Substitutions in a minibinder against short-chain-fatty-acid–CoA ligase

Target, short-chain-fatty-acid–CoA ligase (acyl-CoA synthetase) from Gammaproteobacteria: MKVTLTFNEQRRAAYRQQGLWGDASLADYWQQTARAMPDKIAVVDNHGATYTYSALDHAASCLANWMLAKGIESGDRIAFQLPGWCEFTVIYLACLKTGAVSVPLLPSWREAELVWVLNKCQAKMFFAPTLFKQTRPVDLILPLQNQLPQLQQIVGVDKLAPATSSLSLSQILADNTL

Starting binder, 74 residues: MIWFYLLAANAVAIFFDVEFAENYAAQLIKESFGDGELSQYVVKQIEKIGKNSKNIEEFRKNHRKLAEEADRNS

Structure prediction before any mutation:
Amino acid sequence: MKVTLTFNEQRRAAYRQQGLWGDASLADYWQQTARAMPDKIAVVDNHGATYTYSALDHAASCLANWMLAKGIESGDRIAFQLPGWCEFTVIYLACLKTGAVSVPLLPSWREAELVWVLNKCQAKMFFAPTLFKQTRPVDLILPLQNQLPQLQQIVGVDKLAPATSSLSLSQILADNTL
Amino acid sequence: MIWFYLLAANAVAIFFDVEFAENYAAQLIKESFGDGELSQYVVKQIEKIGKNSKNIEEFRKNHRKLAEEADRNS
Repeated sequence: MKVTLTFNEQRRAAYRQQGLWGDASLADYWQQTARAMPDKIAVVDNHGATYTYSALDHAASCLANWMLAKGIESGDRIAFQLPGWCEFTVIYLACLKTGAVSVPLLPSWREAELVWVLNKCQAKMFFAPTLFKQTRPVDLILPLQNQLPQLQQIVGVDKLAPATSSLSLSQILADNTL
Repeated sequence: MIWFYLLAANAVAIFFDVEFAENYAAQLIKESFGDGELSQYVVKQIEKIGKNSKNIEEFRKNHRKLAEEADRNS
């Protein structure tokens, strides 16, 4: 399993060096759990999505590979503004696998809050829904990019509608299937 | 699901002081999961951890323990 080997030894050392919360035991715990119970349901959301441990681990690994290909390194900040969706856990686990720092954003935050937090954390990537409650959150950030000099990638979580102006999470996962 | 949110909130807490980190984590849970019994319990535990933590390092340690307990109960 190449994804596991890619992340284990070098990423654990960098993770500990940065002091994010001790050692890389969370990544090892997740990997052991997913291997022990691959067919058990790990997460469910209110839109009918379910992921087994193996399916969740696979999706997170595909996203992690894309993040590495885009130059994400340990300690880089990855922001995501999502409601209680399974895709939150896919992105979180991809951060865990790459050593990136998760920056979960409050669903209620709009332009001013988003610009403030993305600059405070110097986030390199931003994920948000293409559609949620009749709004288009990922499109909110697109016109603000000139205020966010560290932001390199903007990804639409296209659960409820296709991405029109941003990258598409579903396409990223499909293109990076292991 | 709530376990992953607690862990993600704990990861970002390093950028905040205890008071802000507590409020941030509590609001993330409320906005993501609403006001159900589990959500209310978790928010109460986050608030307790904030009151009993003297610095961000202590807060993050105790908040991680809450996330691990939430995993065992889900």

The site on the target combined a hydrophobic helical surface (L26, W30, F88, Y92), a strand running from V101 to P104, and the following loop from L106 to W109, with W116 and C121 beyond. The starting binder laid helix 1 across the helical surface and strand, helix 2 along the loop, and R64 of helix 4 beside target W21. Every structure and binding outcome here was computed, and none was measured.

1. In silico, the affinity of F4M+L7V+F16D declined relative to the starting design. Binder F4 had sat among target W30, V43, T89, Y92 and L93, binder L7 against target L26 and Y92, and binder F16 against target W116 and K120. The candidate could not be placed reliably. Lost hydrophobic surface was a plausible cause, but no single substitution could be blamed.

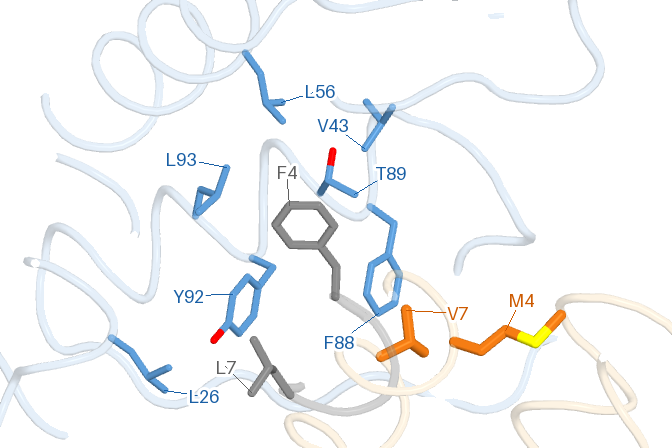
F4M and L7V overlaid on the earlier pose near target L26, V43, F88 and Y92, with old side chains gray, new ones orange and target residues blue. These views use one predicted model apiece and draw its polar contacts as dashes; only those that persist from model to model count as bonds in the text.

2. Under F15N, predicted affinity for the target held steady. In helix 1, F15 had rested against target R77 and C121, whereas the smaller, polar asparagine found no lasting partner. The binder shifted, its Y5 losing target P83 and F88 while its Y24 reached target L106 and its S32 reached target L82 and P83. These gains may have offset the losses. The starting design was kept.

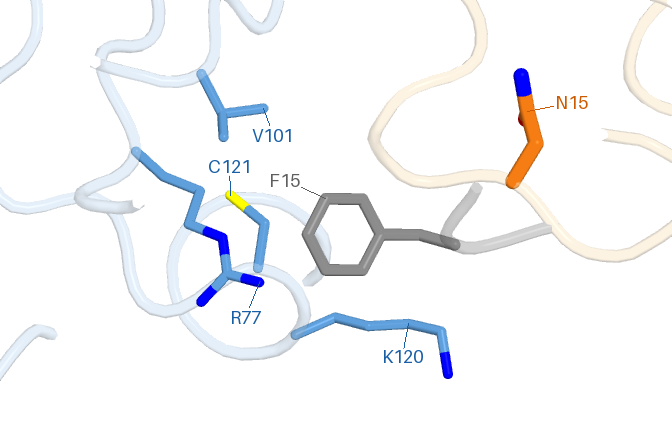
F15N with target R77, V101, K120 and C121.

3. R60Y was modeled next, and it appeared to impair binding. Binder R60, in helix 4, had made no persistent contact with the target, and the tyrosine variant gave no dependable complex. The contacts did not explain the decline, and the substitution was dropped.

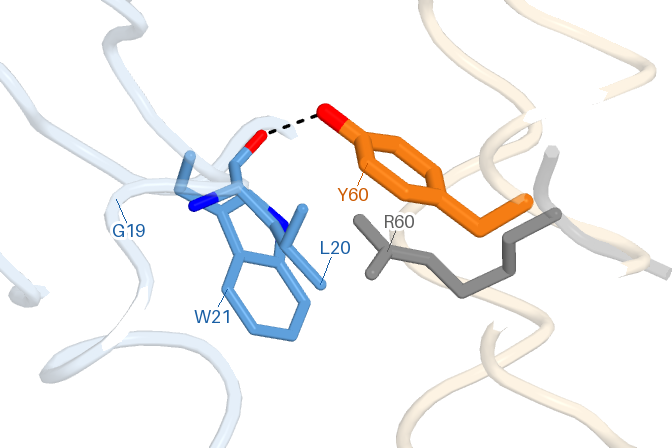
R60Y with target G19, L20 and W21.

4. The prediction for Q27V was that binding went down. Q27 in helix 2 had leaned on target L106, and with valine the binder's placement became uncertain. A short, branched side chain may have reached the leucine less easily or suited the helix less well. Glutamine stayed.

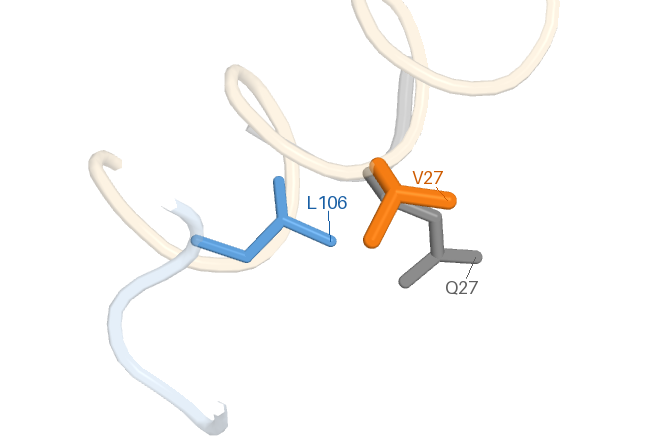
Q27V with target L106.

5. In silico, the affinity of Y5R was on par with the best design so far, still the starting one. Y5 in helix 1 had hydrogen-bonded to the backbone of target P83 and touched target F88, and arginine kept neither contact. The binder moved, giving up contacts at its M1, A8 and F20 but gaining others at its Y24 and S32. The tyrosine seemed replaceable, though the substitution was not carried forward.

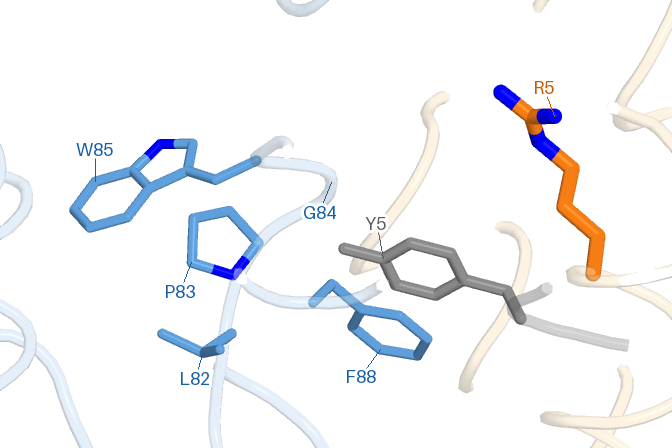
Y5R with target L82, P83, G84, W85 and F88.

6. Under R64Y, computed affinity stayed about level. Tyrosine at this helix 4 position still lay against target W21 and L26 but lacked the arginine's hydrogen bond to the W21 backbone. That bond apparently mattered little in this pose, or the ring made up for it. R64 was retained.

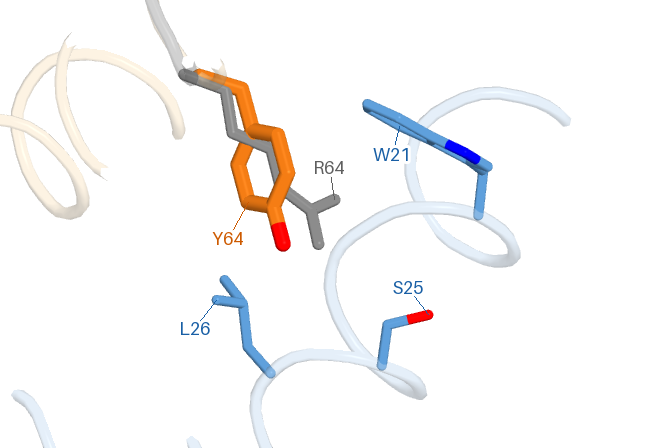
R64Y with target W21, S25 and L26.

7. When F4I+A11S+D71K was modeled, it appeared to enhance binding greatly. In a shifted pose, binder I4 sat against target F88 and Y92, a narrower patch than the phenylalanine had covered. Binder A11 had only grazed target V101 and S102, whereas serine hydrogen-bonded to the S102 backbone. In helix 4, K71 lay against target Y29, which the aspartate had hardly reached. A better-fitting hydrophobe, a polar partner for the strand and a long side chain beside an aromatic ring could each have helped, but their effects were not separated. This candidate became the best design so far.

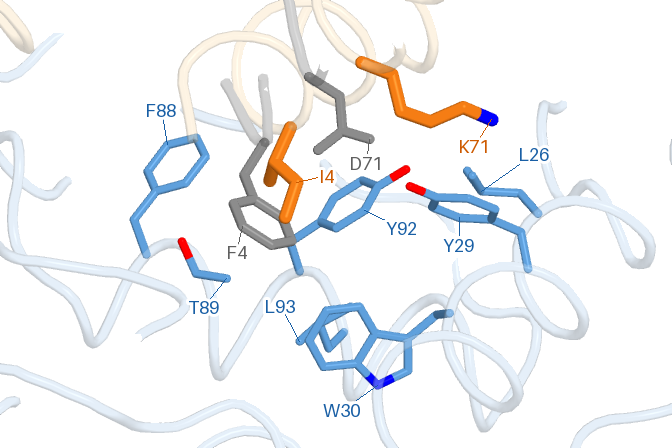
F4I and D71K with target Y29, W30, F88, T89 and Y92.

8. The prediction for I4H was that binding fell steeply. The isoleucine in helix 1 had nestled against target F88 and Y92, and no trustworthy complex emerged with histidine. Its polar ring was probably costly to bury against these aromatic side chains without a hydrogen-bonding partner. I4 stayed.

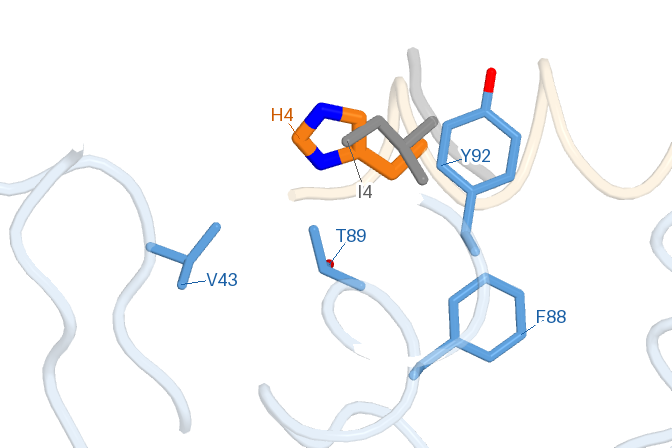
I4H with target V43, F88, T89 and Y92.

9. In silico, the affinity of L7F improved over the best design so far. Phenylalanine in helix 1 kept the leucine's partners, target L26 and Y92, while binder I4 gained target T89 and binder V12 gained target P104. The larger ring may have filled this hydrophobic patch more fully and seated the helix better. L7F was carried forward.

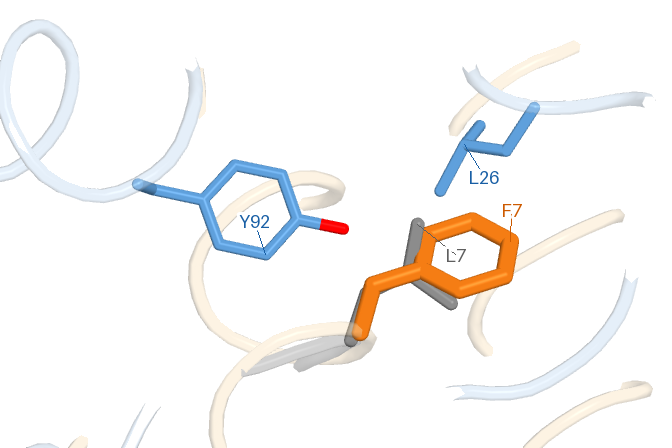
L7F with target L26 and Y92.

10. Under R64P, predicted affinity dropped sharply. In the best design so far, binder R64 lay against target G22 and D23 and formed a salt bridge with the latter. Proline held no stable contact, and the binder shifted. Helix 2 gained contacts, but binder M1 lost target A42 and Y53, and binder W3 lost target L26. Since tyrosine had been tolerated here, although in an earlier pose, proline's disruption of helix 4 may have mattered beyond the lost charge. It was discarded.

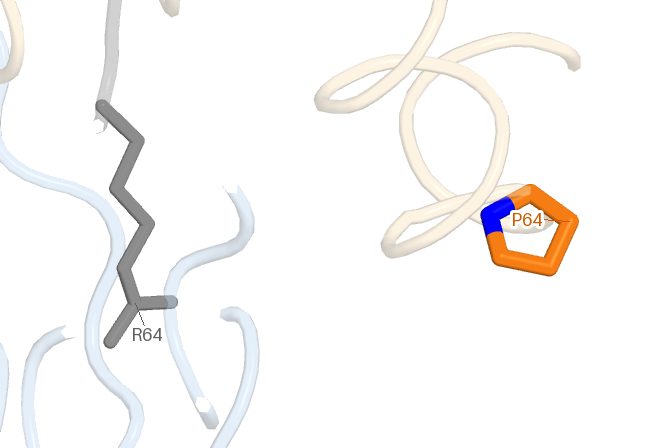
R64P, with the old binder overlaid on the new pose and no target residue near enough to draw.

11. The next candidate modeled was Y5M+V12N+L28F, and it appeared to impair binding severely. Binder Y5 had touched target F88, binder V12 target V103 and P104, and binder L28 target P104 and L106. The new arrangement was too uncertain to read. Asparagine on a nonpolar stretch of strand and crowding by phenylalanine in helix 2 were both possible causes, but no substitution was isolated and none was kept.

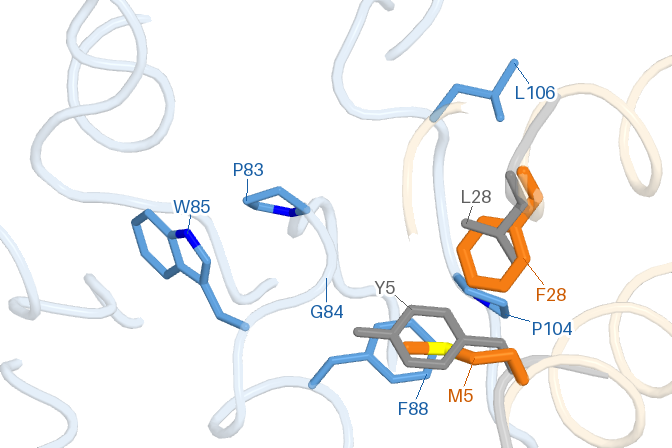
L28F and Y5M with target P83, F88, P104 and L106.

12. The computed call for A9G was that binding went far down. A9 in helix 1 had only brushed target P104, and the glycine variant had no well-defined placement. So slight a contact hardly explained the loss, and glycine's flexibility more likely destabilized the helix. Alanine stayed.

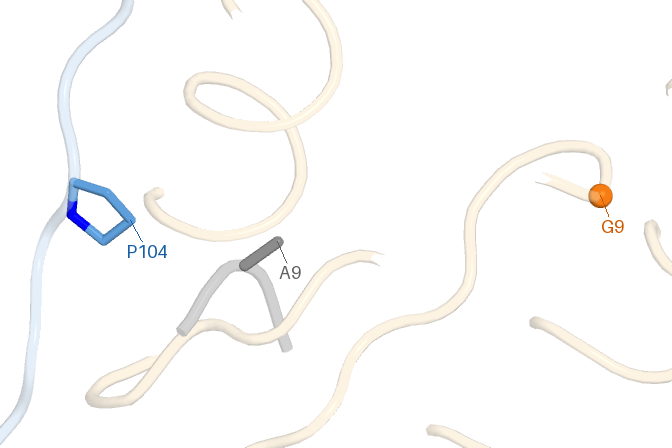
A9G overlaid on the earlier pose, with target P104.

13. In silico, the affinity of A8V declined heavily relative to the best design so far. The methyl group of binder A8 had been tucked among target F88, Y92 and P104, and valine yielded no credible complex. The space was probably too tight for a branched side chain, however hydrophobic. A8 was retained.

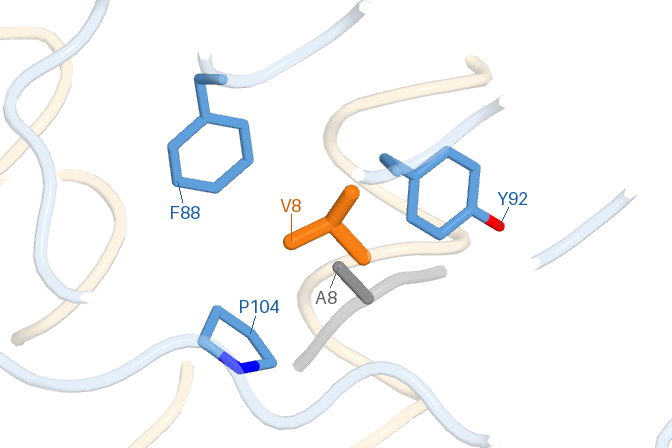
A8V with target F88, Y92 and P104.

14. Under Q27E+E31S+S32Q, predicted affinity was essentially unchanged. Along helix 2, E27 preserved the contact with target L106. Binder S31 still touched target P107 but lost the glutamate's hydrogen bonds to target S108, while binder Q32 bonded to the backbone of target L82, where serine had merely skimmed target G84. Binder M1, I4 and V12 also lost some packing. Gains and losses may have balanced, and the set was not adopted.

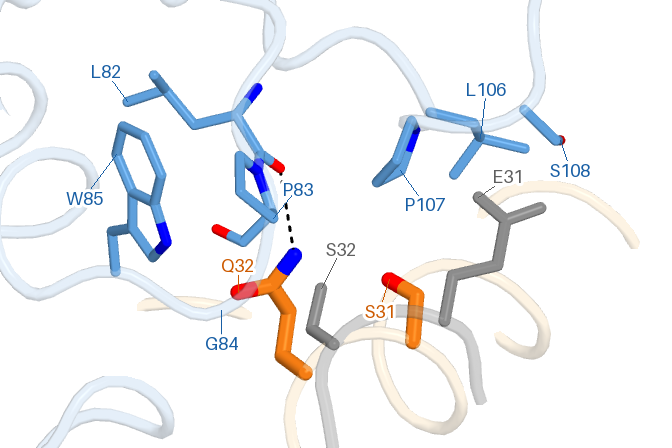
E31S and S32Q with target L82, G84, L106, P107 and S108.

15. V12A, as modeled, appeared to enhance binding. Valine in helix 1 had touched target V103 and P104, whereas alanine touched only V103, so the contacts alone did not explain the gain. Alanine may have eased crowding against the strand or stabilized the helix. V12A was carried forward.

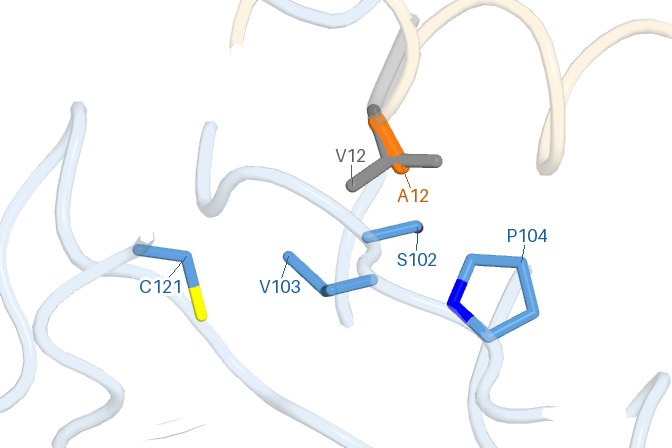
V12A with target S102, V103, P104 and C121.

The best design overall was candidate 15, which carried F4I+L7F+A11S+V12A+D71K. It was predicted to bind far better than the starting design, with a confidently modeled interface.

Final binder: MIWIYLFAANSAAIFFDVEFAENYAAQLIKESFGDGELSQYVVKQIEKIGKNSKNIEEFRKNHRKLAEEAKRNS

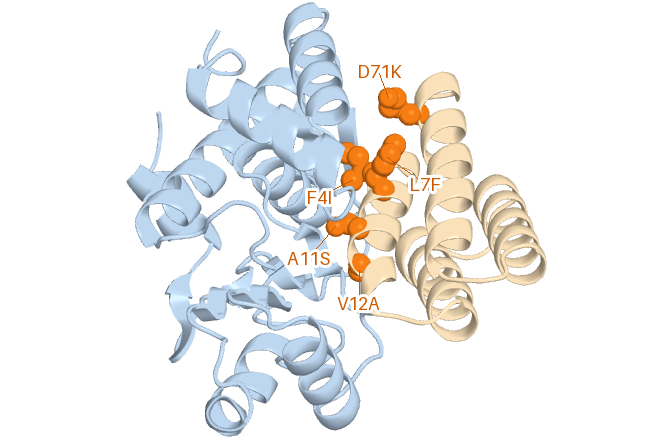
The whole final complex, with the target pale blue, the binder pale orange and the side chains that differ from the start as orange spheres.

The predictions favored a largely hydrophobic helix 1 with side chains sized to the target. They preferred isoleucine at binder position 4 against target F88, T89 and Y92, phenylalanine at 7 against target L26 and Y92, and alanine at 8 and 12, where valine fared worse. Serine at 11 bonded to the target S102 backbone and lysine at 71 met target Y29, although both were tested only together with F4I.

Around that core, the favored design kept binder F16 and F20 against target W116, and binder Y24, Q27 and L28 around target L106. Positions 5 and 15 each tolerated a polar replacement in the starting design, and 27, 31 and 32 later tolerated a joint polar exchange. The predictions argued against histidine at 4, glycine at 9, valine at 27, tyrosine at 60 and proline at 64, and against the combinations that put aspartate at 16 or asparagine at 12. Overall, they favored intact helices with nonpolar side chains toward the target's aromatic patch and small ones toward its strand.